Mutations in a minibinder against a rhodanese domain-containing protein

The target was a rhodanese domain-containing protein from Autobranchia, or possibly one domain of it. Its binding site was mostly helical and mixed hydrophobic side chains with serines and positively charged residues. All structures and binding outcomes described here were computed, and none was measured experimentally.

Target sequence: MAESVTEEASKPGFGMRLAISSIARRFPSARNVSTHWLDQRLHGGQGPQSHSSSVKILDCRAEDEYNISHIEGAVRINYESSPEELLKLAEIDLSRKEPMDVVCYCSVGYRSSLVAEKLHDYVKKSKDAASTNLSVYNLEGSLFKWANENRHMVNIRGETTKFAHPYNAVFGKLLNSELRKS

Starting minibinder, 94 residues: GEEEIEEELLDIFTKIIKLLFEGPPDYMEKIEKLSEEDKQLPEEGTMESMAKFFEKVVEALGPEGPYAEEKKRLKKRIKKLKKKVKKFEKELKQ

Predicted structure:
């Protein structure tokens, strides 16, 4: 009962919902995971875990955005890079047999949906038998939703922070005003 | 009705997002130069505030240059959308 009320209270506003839906429409084949799902994967260590070490998080933003804050453990990538360069930078080996989930995020989900599609298509065309063990997702609502829900982030020194870079003025208002830092 | 208006909002926003992310690099810069009031994507917005935002964005991009025909079509669609939203919200107050 209390969990149902908490989830309703965390519902994003109209602007964020419209942005999430518009991005999903632009990238209809991109798969998404919720901020709740990722948070549970990263912080569900209080209970039994089956996949805690098999998550890779890719930050698809510019360096100055990343430096303000990012999801702890995220590897920053250039979203315009080739799939080969992305896999190399993320240290992802397609011959690996163990299941791995790759979660891509940016500010609102556009750049990261592009990356998720690009990687998914590349992996799907690979003839490596282990390539079927890699699942690539976009984080729905990306860092703005994550931050608005007060989920854990760190700065470049590894210190906990509530602040995030607002990306630009157009989309920055989807990040709660008290959380904005440039 | 409401469903038709929401679908149009979604379709227009999808096209605007595509222009901003996949269009010329200076398109985002043009929006950044708008006043603080005009460049805001409203988080707690309404159908009306969102339609006004779409209008300000397309006006800032200007009628000429890359994607001119798409921008012209969007401008017309946004104008029609604004009228529909205003009429719908007026009817709800009855």
């Amino acid at each position: 009962m209390a969990e149902s009320v908490t989830e309703e209270a965390s519902k994003p506003g109209f602007g964020m919902r419209l942005a999430i839906s518009s991005i999903a429409r632009r990238f209809p084949s991109a798969r998404n995971v919720s901020t709740h799902w990722l948070d549970q994967r990263l912080h569900g260590g209080q209970g039994p875990q089956s996949h805690s070490s098999s998550v890779k998080i890719l930050d698809c933003r510019a360096e100055d955005e990343y430096n303000i804050s990012h999801i702890e453990g995220a590897v920053r990538i250039n979203y315009e890079s080739s799939p080969e360069e992305l896999l190399k930078l993320a240290e992802i080996d397609l011959s690996r047999k163990e299941p791995m989930d790759v979660v891509c995020y940016c500010s609102v989900g556009y750049r990261s949906s592009l990356v998720a599609e690009k990687l998914h298509d590349y992996v799907k065309k690979s003839k490596d038998a282990a390539s079927t063990n890699l699942s690539v997702y976009n984080l729905e609502g990306s860092l703005f939703k994550w931050a608005n829900e007060n989920r854990h982030m760190v700065n470049i020194r590894g210190e906990t922070t509530k602040f995030a870079h607002p990306y630009n003025a157009v989309f920055g208002k989807l990040l709660n005003s008290e959380l904005r830092k440039s | 009705g409401e469903e038709e208006i929401e679908e149009e909002l979604l379709d227009i926003f999808t096209k605007i997002i595509k222009l901003l992310f996949e269009g010329p690099p200076d398109y985002m810069e043009k929006i950044e130069k708008l006043s603080e009031e005009d460049k805001q994507l409203p988080e707690e917005g309404t159908m009306e505030s969102m339609a006004k935002f779409f209008e300000k964005v397309v006006e800032a991009l200007g009628p000429e240059g890359p994607y001119a025909e798409e921008k012209k079509r969007l401008k017309k669609r946004i104008k029609k959308l604004k009228k529909k939203v205003k009429k719908f919200e007026k009817e709800l107050k009855q």

The binder's first helix lay along target residues Leu18 to Arg26 and reached target Tyr110 and Phe171. Its other helices met the target around Phe14 and from Asn168 to Val170. Each design was made from, and compared with, the best design so far.

Due to the mutation of binder Glu22 to Gly, the predicted interaction was reinforced. The glutamate had formed a salt bridge with target Arg26 and a hydrogen bond with target Tyr110, whereas glycine only grazed the tyrosine. Elsewhere, binder Lys18 came against target Arg26 and binder Met28 against target Phe171, so removing the side chain may have let the surfaces settle together better. Gly22 was carried forward.

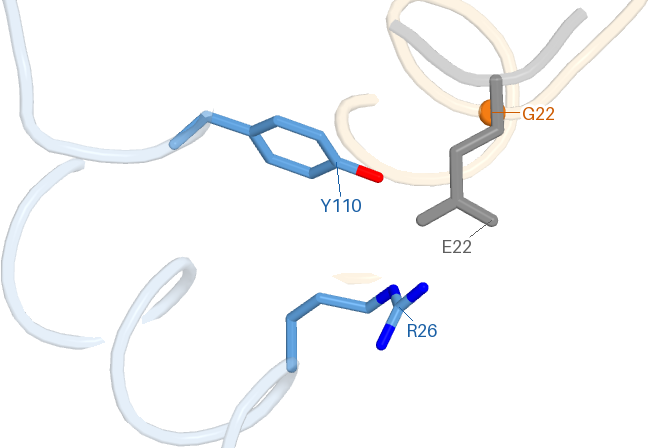
Binder Glu22 to Gly beside target Arg26 and Tyr110, with the old side chain gray, the new residue orange and target residues blue. Dashes in these pictures mark polar contacts in a single prediction; a bond that most other predictions lack is treated as absent in the text.

Binder Phe13 to Leu gave a far worse binder in the prediction. Leucine still met target Leu18 and Ser22 but lost the ring's contact with target Ala19, and binder Leu20 and Met28 came away from target Phe171. The smaller side chain probably left this part of the interface underfilled.

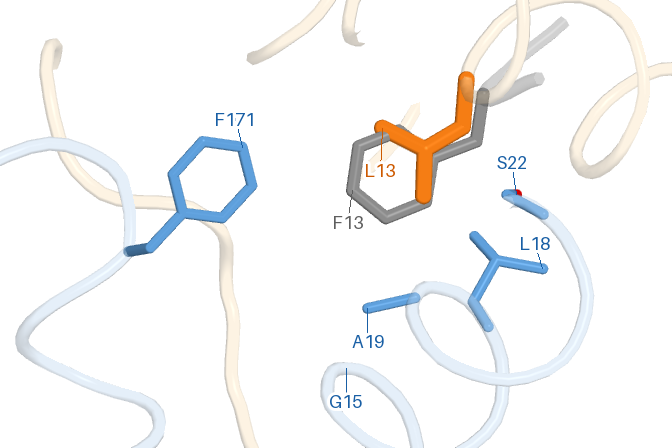
Binder Phe13 to Leu near target Leu18, Ala19, Ser22 and Phe171.

As for Phe21 to Trp, the binder ended up with weaker predicted binding. Tryptophan kept the contacts with target Tyr110, Tyr167 and Phe171, reached target Val108 and added a hydrogen bond to Tyr167. These gains did not explain the decline, although the larger ring may have been harder to accommodate.

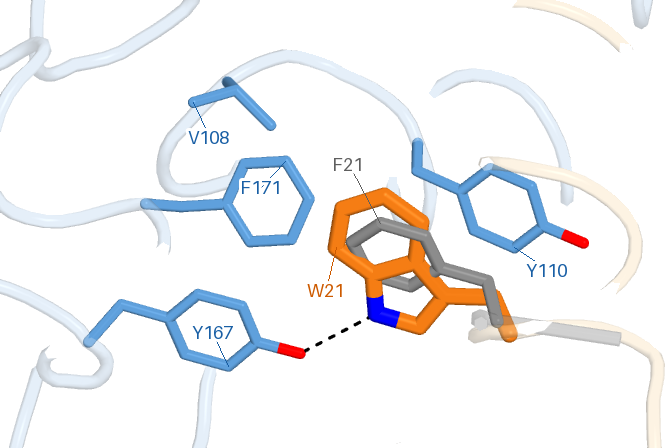
Binder Phe21 to Trp among target Val108, Tyr110, Tyr167 and Phe171.

The binder variant with Glu36 to Tyr and Met47 to Arg was predicted to engage the target about as strongly as the best design so far. Tyr36 gave up a salt bridge with target Lys173 and found no lasting partner, while position 47 only brushed target Phe14 before and after. The bridge appeared dispensable, and neither mutation was kept.

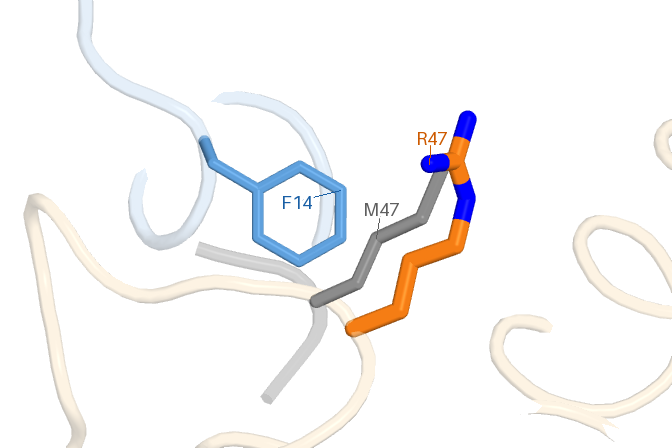
Binder Met47 to Arg beside target Phe14.

Due to binder Leu10 to Ser, the modelled interaction was severely undermined. Leucine had rested against target Leu18, Ser21, Ser22 and Arg25. Serine kept the backbone hydrogen bond to Ser22 and added a hydrogen bond to Ser21, but the packing disappeared. A small polar group apparently could not replace that nonpolar bulk.

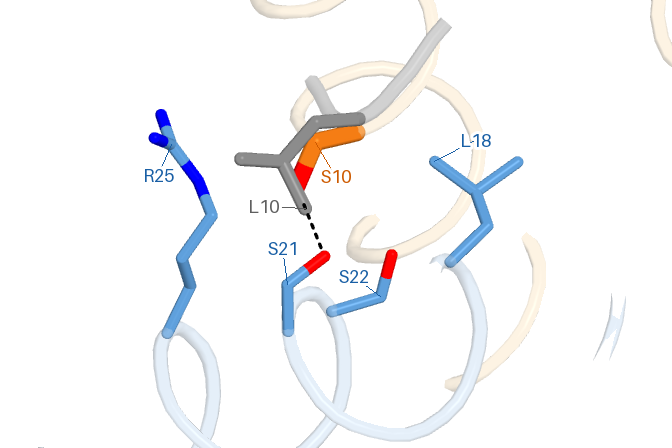
Binder Leu10 to Ser facing target Leu18, Ser21, Ser22 and Arg25.

Binder Leu10 to Ile with Ile17 to Leu gave a better predicted binder. Ile10 preserved the old contacts except that with target Leu18. Leu17 stayed on target Tyr110 and exchanged target Ile23 for Ser22 and Phe171, while binder Gln40 and Leu41 gained hydrogen bonds to target Lys173 and the Val170 backbone, respectively. Both mutations altered shape at constant size, suggesting a better fit, but neither could be credited alone. Both were carried forward.

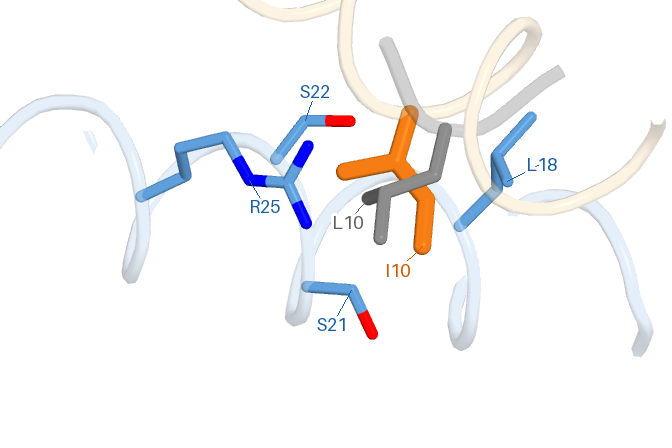
Binder Leu10 to Ile facing target Leu18, Ser21, Ser22 and Arg25.

With Glu7 to Ile and Glu43 to Pro, the binder was expected to bind about as well as before. Ile7 lost the salt bridge to target Arg25. Pro43 remained against target Lys173, reached target Leu174 and formed a backbone hydrogen bond with target Gly15. The effects may have been small or may have cancelled, and the pair was set aside.

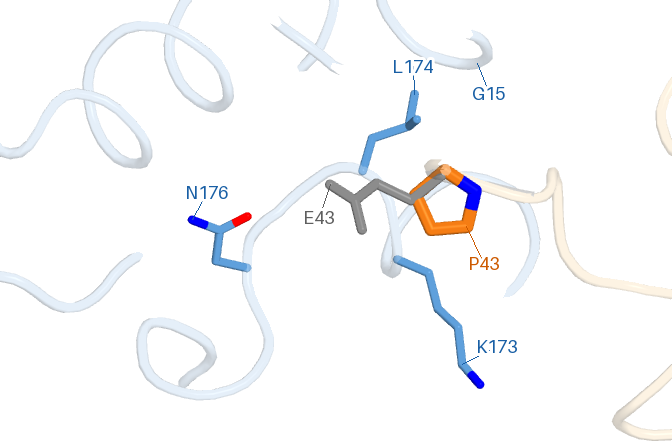
Binder Glu43 to Pro near target Gly15, Lys173 and Leu174.

The Phe21 to Gln variant of the binder engaged the target far less strongly, by computation, than the best design so far. Phenylalanine had lain among target Tyr110, Arg111, Tyr167 and Phe171, of which glutamine retained only Tyr110. The salt bridge from binder Asp11 to target Arg25 also went. A polar amide seemed poorly suited to this largely aromatic patch.

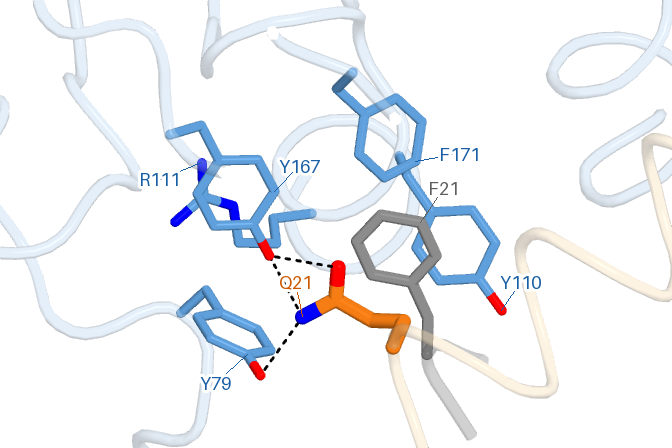
Binder Phe21 to Gln among target Tyr110, Arg111, Tyr167 and Phe171.

After binder Glu7 to Gln, the predicted interaction was essentially undisturbed. A hydrogen bond to target Arg25 replaced the salt bridge, suggesting that a negative charge was not required here, perhaps because binder Asp11 paired with the same arginine. Glu7 stayed in place.

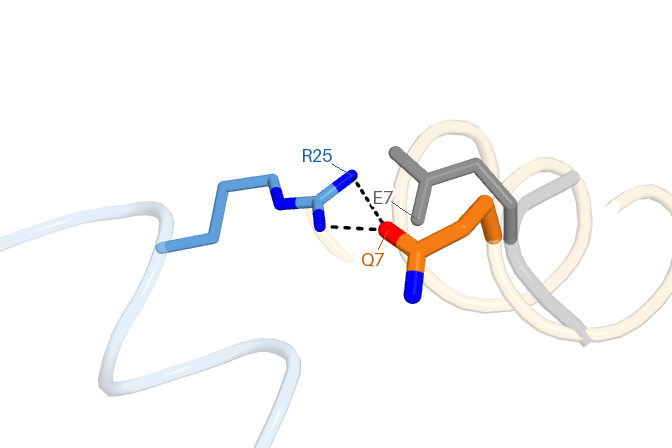
Binder Glu7 to Gln beside target Arg25.

Binder Phe21 to Ile brought no real change in predicted binding. Isoleucine held on to target Tyr110 and Phe171 while losing target Arg111 and Tyr167. Set against glutamine and tryptophan, this suggested that the position needed a hydrophobic side chain of moderate size, with or without a ring. Phe21 was retained.

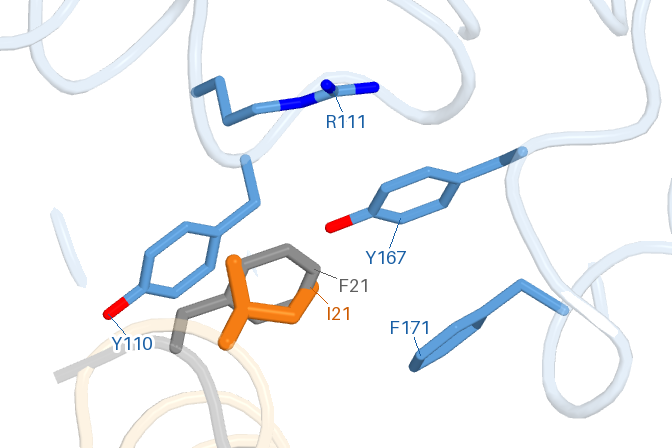
Binder Phe21 to Ile among target Tyr110, Arg111, Tyr167 and Phe171.

As for Phe13 to Ser combined with Phe21 to Ile, the binder ended up binding worse in the model. Ser13 touched target Leu18 and hydrogen-bonded to target Ser22 but lost target Ala19, and Ile21 again met target Tyr110 and Phe171. Since Ile21 alone had been neutral, the loss of bulk at position 13 was the likely cause.

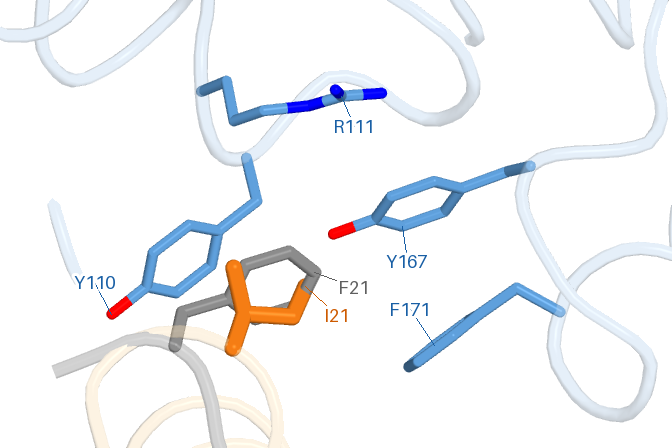
Binder Phe21 to Ile in the double mutant, with target Tyr110, Arg111, Tyr167 and Phe171.

The binder carrying Glu7 to Gln and Asp11 to Trp was modelled as engaging the target about as strongly as the best design so far. Neither position now formed a salt bridge with target Arg25, which Gln7 scarcely reached and Trp11 lay against. Charge pairing there seemed optional, at least with a ring covering the arginine. The mutations were not kept.

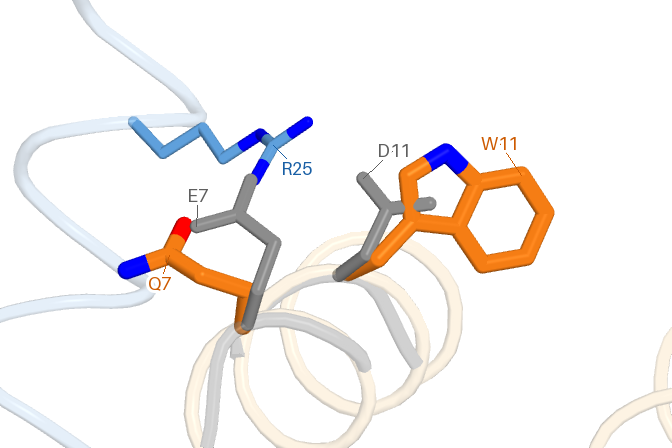
Binder Asp11 to Trp and Glu7 to Gln around target Arg25.

With binder Phe13 to Leu and Lys18 to Glu, the computed interaction was largely undisturbed. Leu13 again lost target Ala19, while Glu18 added a salt bridge to its contact with target Arg26. That bridge may have offset the smaller side chain, but Ile10 and Leu17, absent when Leu13 was first tried, could also have made it tolerable. The best design so far was unchanged.

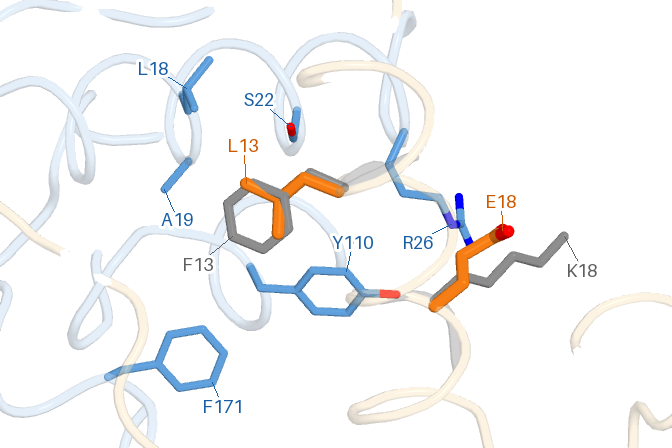
Binder Phe13 to Leu and Lys18 to Glu near target Leu18, Ala19, Ser22 and Arg26.

Binder Glu32 to Lys with Thr46 to Ile gave a worse predicted binder. Lys32 lost the glutamate's faint contacts with target Asn168, Ala169 and Val170, whereas Ile46 sat more firmly on target Phe14. Binder Met28 also left target Val170 and Phe171. Loosening around that stretch may have mattered, but the mutations were not tested separately.

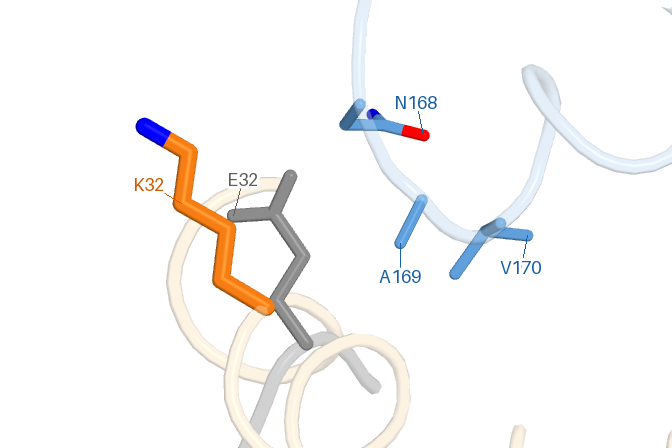
Binder Glu32 to Lys near target Asn168, Ala169 and Val170.

As for Ile10 to Pro with Gln40 to Trp, the binder was expected to bind less well. Pro10 gained target Leu18 but stopped packing against target Ser21 and Ser22. Trp40 traded a hydrogen bond with target Lys173 for glancing contacts. Proline lacks the backbone amide hydrogen used within a helix and may have strained the first helix, though either mutation could have been responsible.

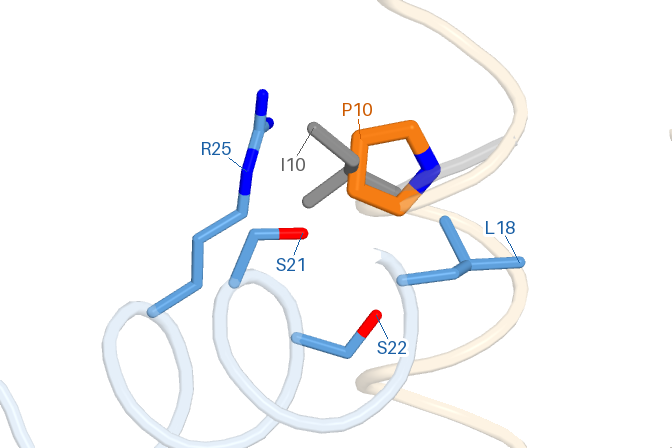
Binder Ile10 to Pro facing target Leu18, Ser21, Ser22 and Arg25.

The Phe13 to Trp variant of the binder was predicted to engage the target about as strongly as the best design so far. Tryptophan kept target Leu18 and Ser22 and exchanged target Ala19 for Phe171. A large ring thus seemed to matter more than the Ala19 contact itself. Phe13 was retained.

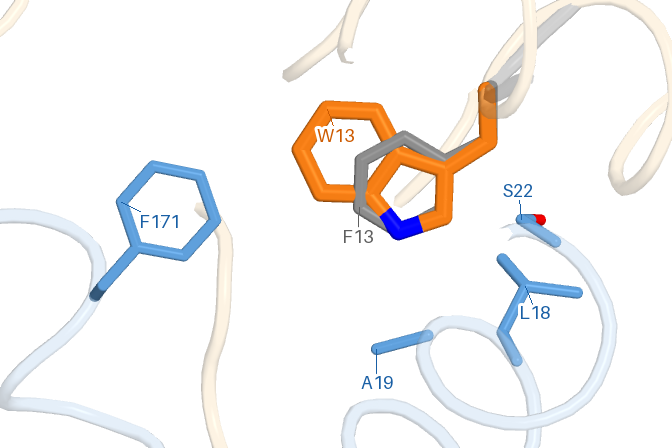
Binder Phe13 to Trp near target Leu18, Ala19, Ser22 and Phe171.

Due to binder Pro42 to Leu, the predicted interaction was reinforced. Proline, in the third helix, had only skimmed target Gly15 and Leu174. Leucine settled against target Val170, Phe171, Lys173 and Leu174, and binder Leu20 regained target Phe171. The longer side chain probably covered a mostly hydrophobic surface that had been underused. Leu42 was kept.

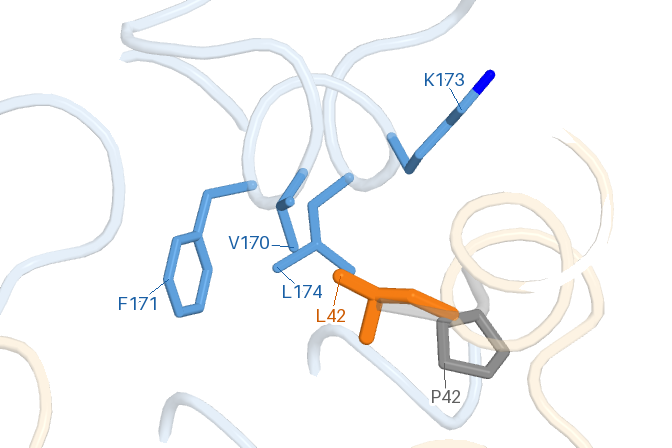
Binder Pro42 to Leu against target Val170, Phe171, Lys173 and Leu174.

The best design overall combined Glu22 to Gly, Leu10 to Ile, Ile17 to Leu and Pro42 to Leu. Its predicted binding was far better than that of the starting design, and its interface was modelled with confidence.

Final sequence: GEEEIEEELIDIFTKILKLLFGGPPDYMEKIEKLSEEDKQLLEEGTMESMAKFFEKVVEALGPEGPYAEEKKRLKKRIKKLKKKVKKFEKELKQ

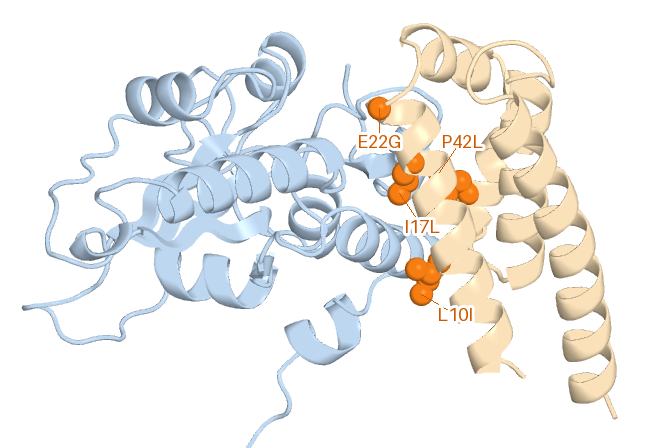
The final complex, with the target pale blue, the binder pale orange and the side chains that differ from the start as orange spheres.

Overall, the predictions favored a hydrophobic face on the binder's first helix. This meant Ile or Leu at position 10 against target Ser21, Ser22 and Arg25, Phe or Trp at position 13 against target Leu18 and Ser22, and Phe or Ile at position 21 against target Tyr110 and Phe171. They also favored Leu17 together with Ile10, Gly over Glu at position 22, and Leu42 against the target patch from Val170 to Leu174. Salt bridges to target Arg25 and Lys173 appeared replaceable. The predictions disfavored Ser at binder position 10 or 13 and Gln or Trp at position 21, and Leu at position 13 was tolerated in only one setting. They also argued against Pro10 with Trp40 and Lys32 with Ile46, each judged only as a pair.